Client: The target is a winged helix-turn-helix transcriptional regulator from Crossiella.

Target sequence: MADNDDGWPHMAEISRKLAGEWVVPVLAVLSKGPLRYTRLASRIRHAGPESGRPEGERVLHDRTLTNTLRSMEARGLVRRHEIDSSVPPVVVYELTDAARSLIATMRSIGK

Starting minibinder: MKKTEKELYKLFKAGIKKAKKLAKKYKMSSEDYFYTLLRIFIYSLDDVGDEEAIKIFKKVLKELQ

Computed backbone of the complex, before any changes:
């Protein structure tokens, strides 16, 4: 076994240690553009395992996603705004410019 | 709880170095590598992520290219 694995947690363990196991899927989905909450939730729920999934058949409850998004907002990764004051209000989520720049860098260097 | 910039730099550098070696060893796709880098960034933050942490991560990525 390569010795570079000994001091760093397994990728699955890293995913479990994140507060809110859904941070990676949210970043991945929003990297493609802004989405209303319902579209974002649907994309995560129907994404295949390759999209940064939590392990197993994990159900994404709305409260869990909402709490994850609030945490990501506080971290400066996600921005939330309401389109208008219509009923019901339309809420849109998107990556901050800083998060977009980070993701673009990650994708370019990984080649 | 907040890490110093120096502590973040060290964590990011160690994580990215390991990710690069794993990516080579297992011939990871570009997409799998991208998700691995995302996880390292998120795991290394113990508190609110901010623009400074993002800047440091980008710096380490470029240095280890």
């Amino acid at each position: 076994m390569a010795d570079n694995d000994d001091g760093w947690p397994h990728m699955a363990e890293i995913s479990r240690k994140l507060a809110g196991e859904w941070v990676v899927p949210v970043l991945a989905v929003l990297s493609k553009g802004p989405l209303r909450y319902t579209r974002l939730a649907s994309r995560i729920r129907h994404a295949g395992p390759e999209s940064g999934r939590p392990e197993g058949e994990r159900v994404l409850h709305d409260r869990t996603l909402t709490n994850t998004l609030r945490s990501m907002e506080a971290r400066g990764l996600v921005r939330r705004h309401e389109i208008d004051s219509s009923v019901p209000p339309v809420v849109v989520y998107e990556l901050t410019d800083a998060a977009r720049s980070l993701i673009a860098t990650m994708r370019s260097i990984g080649k | 709880m907040k890490k110093t910039e120096k502590e973040l730099y060290k964590l990011f550098k160690a994580g990215i170095k390991k990710a690069k070696k794993l990516a080579k060893k297992y011939k990871m796709s570009s997409e799998d590598y991208f998700y691995t880098l995302l996880r390292i960034f998120i795991y290394s933050l113990d508190d609110v992520g901010d623009e400074e942490a993002i800047k440091i991560f980008k710096k380490v990525l470029k240095e280890l290219q």

Consultant: Every structure here is predicted, and every verdict on binding is computed from those structures rather than measured.

Client: What do the binder substitutions L11M and I42M do?

Consultant: The variant underperforms the start in silico. Leu11 in helix 1 has no consistent partner, while Ile42 in helix 2 rests against target Val23 and Leu27. Flexible methionine may fit there less snugly, but the variant has no reliable placement to inspect.

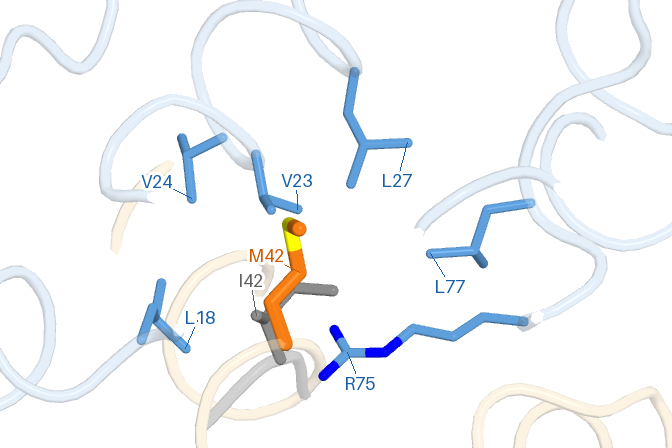
I42M is overlaid on the earlier pose near target Val23 and Leu27, with the old side chain gray, the new one orange and target residues blue. Dashes in these pictures mark polar contacts in a single prediction; the text follows the consensus of the predictions, so the two can differ.

Client: What about F12Y and D32K?

Consultant: This variant is predicted to bind far better and becomes the running best. Position 12 stays off the target. In helix 2, Lys32 grazes target Glu50, so replacing aspartate may relieve charge repulsion. Binder Leu11 also gains packing and a backbone hydrogen bond with target Trp8, and binder Lys18 forms a salt bridge with target Asp6.

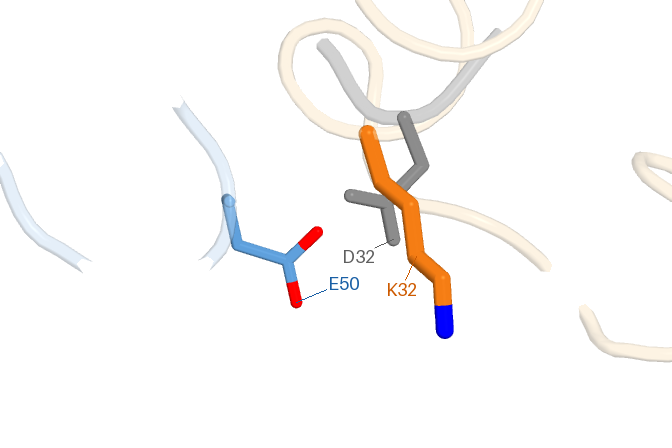
D32K is shown beside target Glu50.

Client: And L22E with Y35A?

Consultant: They are predicted to be very harmful. In helix 1, Glu22 loses leucine's contact with target Met11. In helix 2, Tyr35 covers target Val24, Ala28, Glu50 and Ser51, a patch that alanine only skims. Lost packing at both sites is a likely cause.

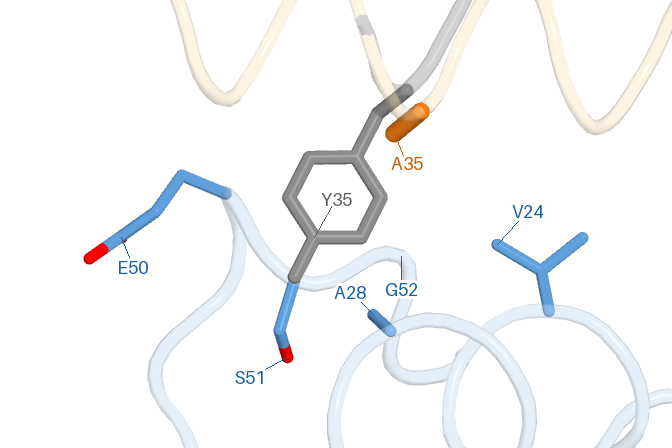
Y35A is shown with target Val24, Ala28 and Glu50.

Client: How do A14V and G15S fare?

Consultant: They underperform badly in silico. Ala14 and Gly15 in helix 1 both brush target Trp8, and the variant cannot be placed with confidence. Larger residues might crowd that approach, though such light contacts settle little.

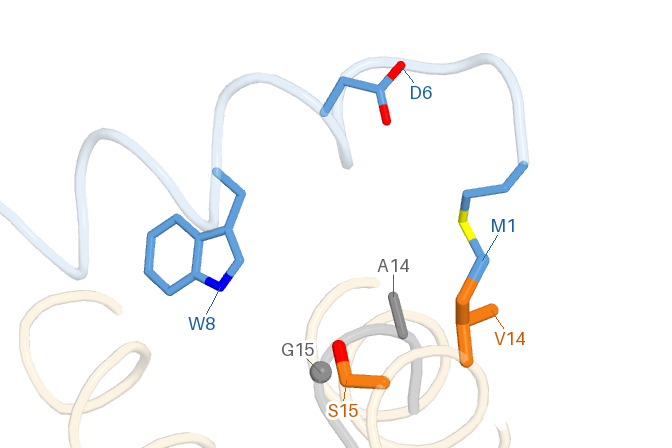
A14V and G15S appear near target Asp6 and Trp8.

Client: What happens with L38R and G49A?

Consultant: Predicted binding is far worse, with no dependable bound arrangement. Leu38 in helix 2 nestles among target Val24, Leu27, Ile103 and Met106, whereas the loop's Gly49 just reaches target Arg75. Burying a charge among those nonpolar residues is probably costly.

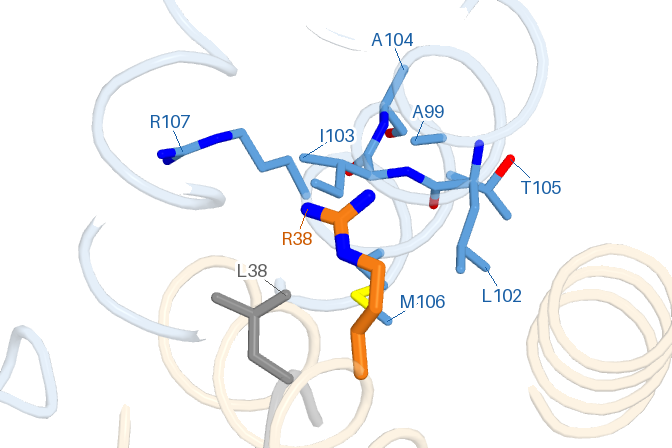
L38R is overlaid on the earlier pose near target Ile103 and Met106.

Client: And F34Y with L45I?

Consultant: The pair is predicted to be very harmful, leaving the docking uncertain. Phe34 in helix 2 lies against target Ala28, Ile103, Met106 and Arg107, while the loop's Leu45 has no regular contact. Tyrosine's hydroxyl may lack room or a polar partner.

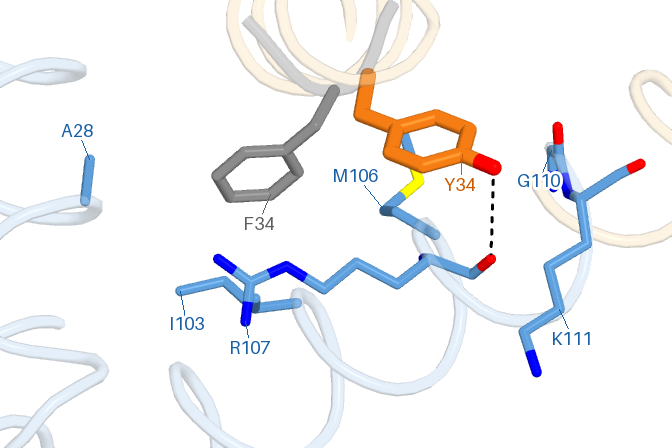
F34Y is shown among target Ala28, Ile103, Met106 and Arg107.

Client: What of F41L and K62M?

Consultant: This variant is predicted to bind much worse and lacks a credible placement. Phe41 in helix 2 spans target Leu77, Leu102 and Met106, and Lys62 in helix 3 meets target Thr105. Leucine may underfill the ring's space.

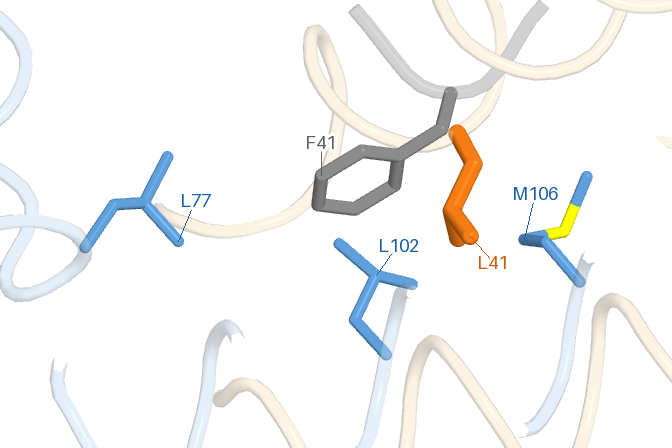
F41L appears with target Leu77, Leu102 and Met106.

Client: How about Y35H and Q65M?

Consultant: They underperform heavily in silico, which the contacts do not explain. His35 keeps tyrosine's partners and adds hydrogen bonds to the target backbone from Glu50 to Gly52. Terminal Met65 still meets target Ile109, although binder Tyr43 loses target Lys17.

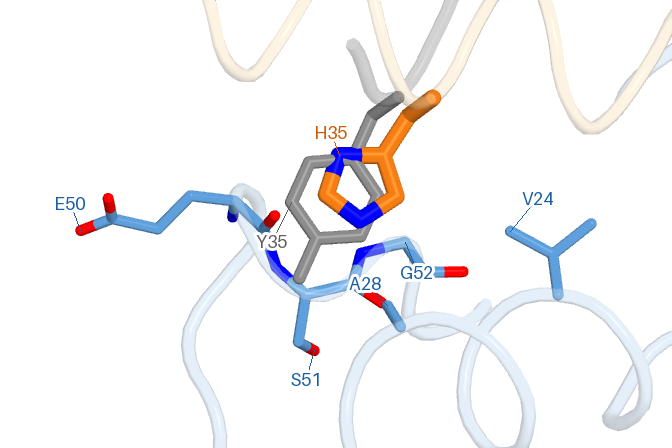
Y35H is shown beside target Glu50, Ser51 and Gly52.

Client: What do E31R and E51D do?

Consultant: They are predicted to do great harm, and the complex becomes uncertain. Glu31 in helix 2 forms a salt bridge with target Arg107, so arginine presumably turns attraction into repulsion. Glu51 in helix 3 only grazes target Ala98, and aspartate preserves its charge.

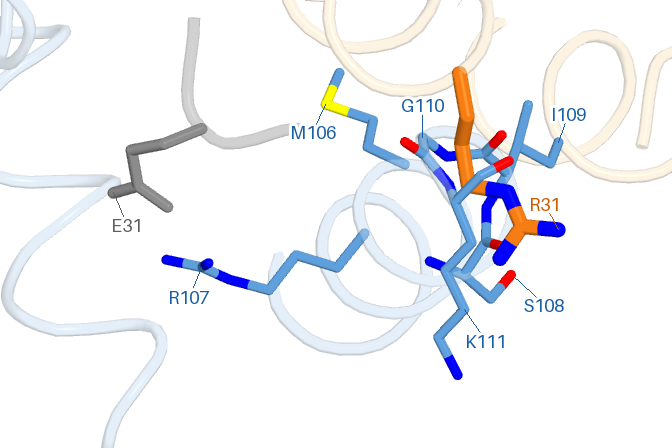
E31R is overlaid on the earlier pose near target Arg107.

Client: And I54T with Q65L?

Consultant: Binding is predicted to be far worse, with no trustworthy pose. Ile54 in helix 3 presses on target Ala98 and Leu102, and Gln65 on target Ile109. Smaller, polar threonine probably suits isoleucine's hydrophobic site poorly.

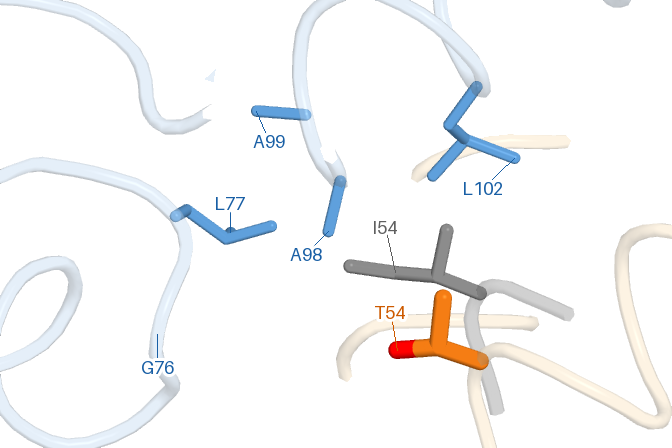
I54T is shown with target Ala98 and Leu102.

Client: What about L37F and Y43A?

Consultant: The variant greatly underperforms in silico and cannot be positioned reliably. Leu37 in helix 2 touches target Met106, while the loop's Tyr43 meets target Trp8, Pro9, Ile14 and Lys17. Crowding by phenylalanine or loss of tyrosine's surface could contribute.

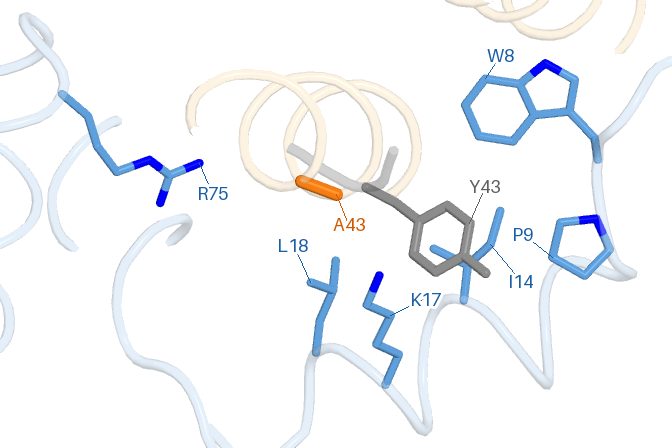
Y43A is overlaid on the earlier pose near target Trp8, Pro9, Ile14 and Lys17.

Client: How do A14L and I54Q compare?

Consultant: They are predicted to bind far worse than the running best, again without a convincing pose. Leucine adds bulk near target Asp6 and Trp8, and glutamine brings polarity toward target Ala98 and Leu102. Either might be responsible.

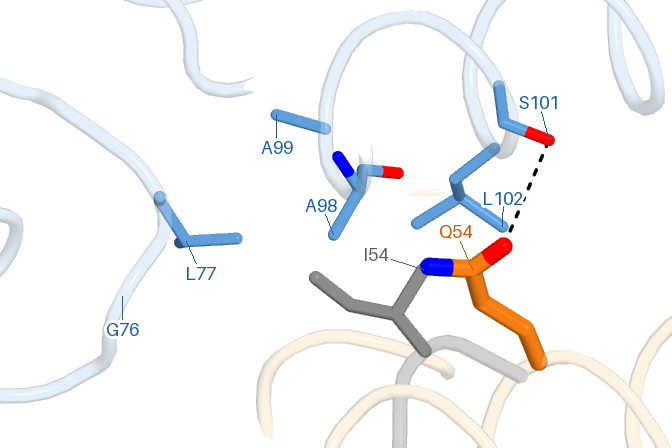
I54Q appears beside target Ala98 and Leu102.

Client: And A14K with Y43R?

Consultant: The combination is predicted to be very harmful. The binder shifts, and neither new residue holds a target contact. Binder Leu11 releases target Trp8, and binder Lys18 loses target Asp6, suggesting a looser hold on the target's N-terminal region.

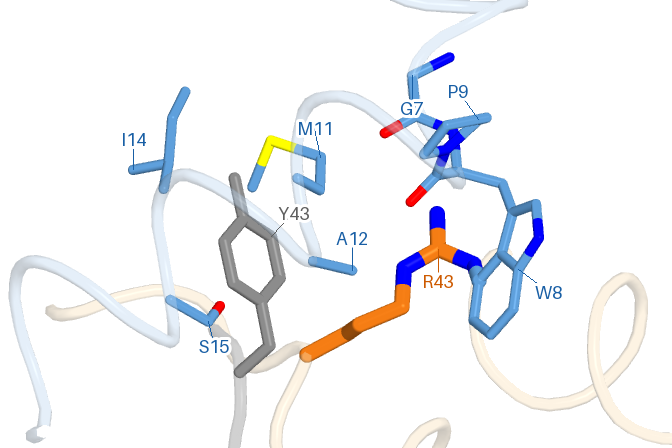
Y43R is shown with target Trp8, Pro9 and Ile14.

Client: What happens with R39E and F57I?

Consultant: In silico they underperform severely, giving no assured placement. Arg39 in helix 2 leans on target Leu18, and Phe57 in helix 3 covers target Leu102 and Met106. Both the charge reversal and the missing ring are plausible causes.

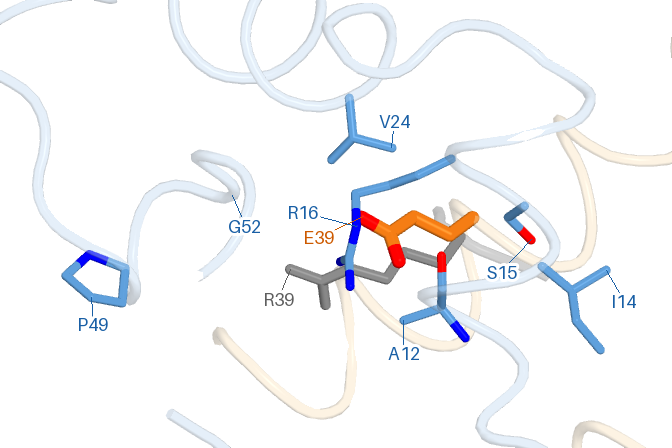
R39E appears near target Ile14, Arg16 and Val24.

Client: What of S30E and V48Y?

Consultant: The variant is predicted to bind much worse. Ser30 in helix 2 hydrogen-bonds to the backbone of target Gly110, whereas glutamate merely brushes that residue and target Lys111. In the loop, Tyr48 loses valine's faint contact with target Arg75. Helix 1 also loses links to target Asp6 and Trp8, which may add to the cost.

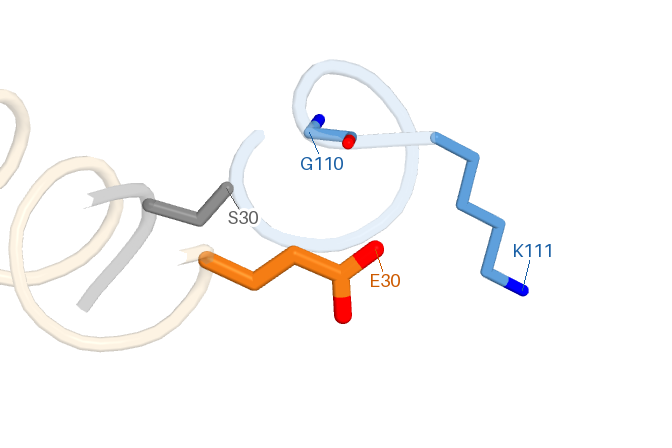
S30E is shown beside target Gly110 and Lys111.

Client: How about L11H and F34M?

Consultant: They are predicted to be harmful. His11 gives up leucine's interactions with target Trp8. Met34 retains target Met106 and Arg107 but loses Ala28 and Ile103, suggesting that phenylalanine fills this site more completely.

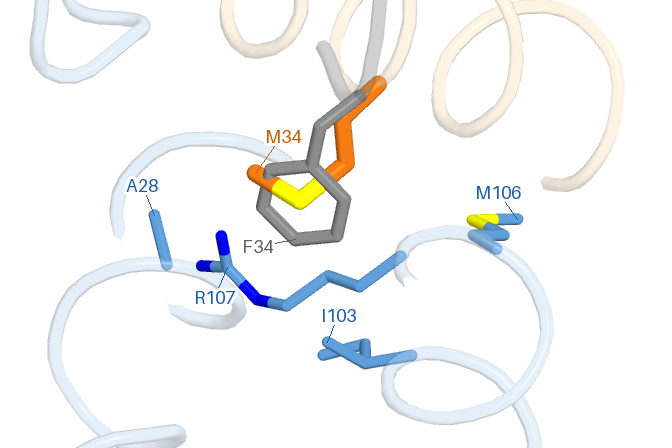
F34M appears among target Ala28, Ile103, Met106 and Arg107.

Client: And S30D with D50V?

Consultant: This variant outperforms the running best in silico and replaces it. Asp30 trades serine's hydrogen bond for a salt bridge with target Lys111, perhaps placing its charge better than the longer glutamate. In helix 3, Val50 settles against target Arg75 and Leu77, where aspartate only grazed the arginine. Binder Ala23, Met28 and Tyr33 also engage target Lys111, while some helix 1 contacts with the target's N-terminal region disappear. Neither substitution can take sole credit.

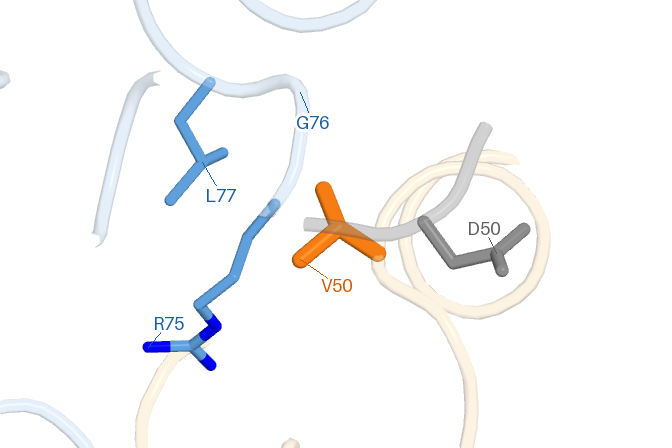
D50V is shown with target Arg75, Gly76 and Leu77.

Client: What do K58L and L61F do?

Consultant: Predicted binding is far worse. In helix 3, Leu58 still touches target Leu102 and Thr105 but cannot make lysine's hydrogen bond to target Ser101. Phe61 keeps target Met106 and exchanges Thr105 for Ile109. The lost bond and the added bulk may both matter.

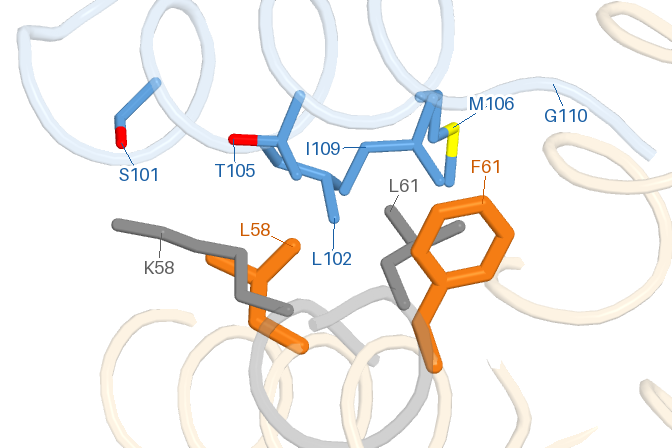
K58L and L61F appear with target Ser101, Thr105, Met106 and Ile109.

Client: What about G15E and Y43K?

Consultant: They are predicted to be helpful, making this the running best. Neither new residue has a lasting target contact, and the replaced Tyr43 touches only target Ile14 in this background, so it may have become dispensable. Binder Tyr35 gains target Gly52 and binder Ile42 gains target Val24, but the contacts offer no clear explanation.

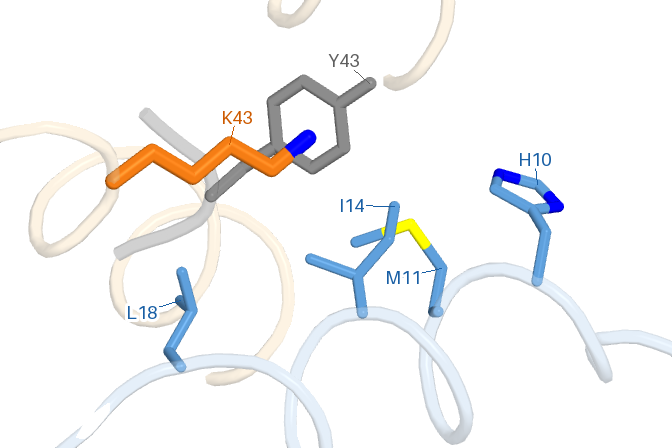
Y43K is shown near target Ile14 and Leu18.

Client: Which design is best overall?

Consultant: That one, carrying F12Y, G15E, S30D, D32K, Y43K and D50V. It is predicted to bind far better than the start, with a confidently modelled interface.

Final sequence: MKKTEKELYKLYKAEIKKAKKLAKKYKMSDEKYFYTLLRIFIKSLDDVGVEEAIKIFKKVLKELQ

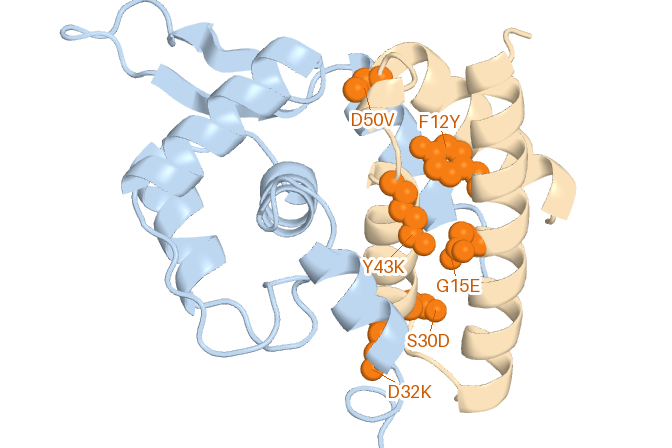
The final complex shows the target in pale blue and the binder in pale orange, with side chains that differ from the start as orange spheres.

Client: What does this target want from a binder?

Consultant: The predictions favor a closely fitted hydrophobic face against target Val24, Leu27, Ala28, Leu77, Leu102, Ile103 and Met106. The binder supplies aromatic rings at Phe34, Tyr35, Phe41 and Phe57, and aliphatic side chains at Leu37, Leu38, Ile42, Val50, Ile54 and Leu61. Around that core, they favor acidic binder residues Asp30, Glu31 and Asp46 opposite target Lys111, Arg107 and Arg75, respectively, and binder Lys58 hydrogen-bonding to target Ser101.

They argue against adding charge or polarity to the binder's core, shrinking its rings, enlarging its leucines or Ala14, and reversing the charge of Glu31. Because the substitutions come in pairs, each preference at a single position remains an inference.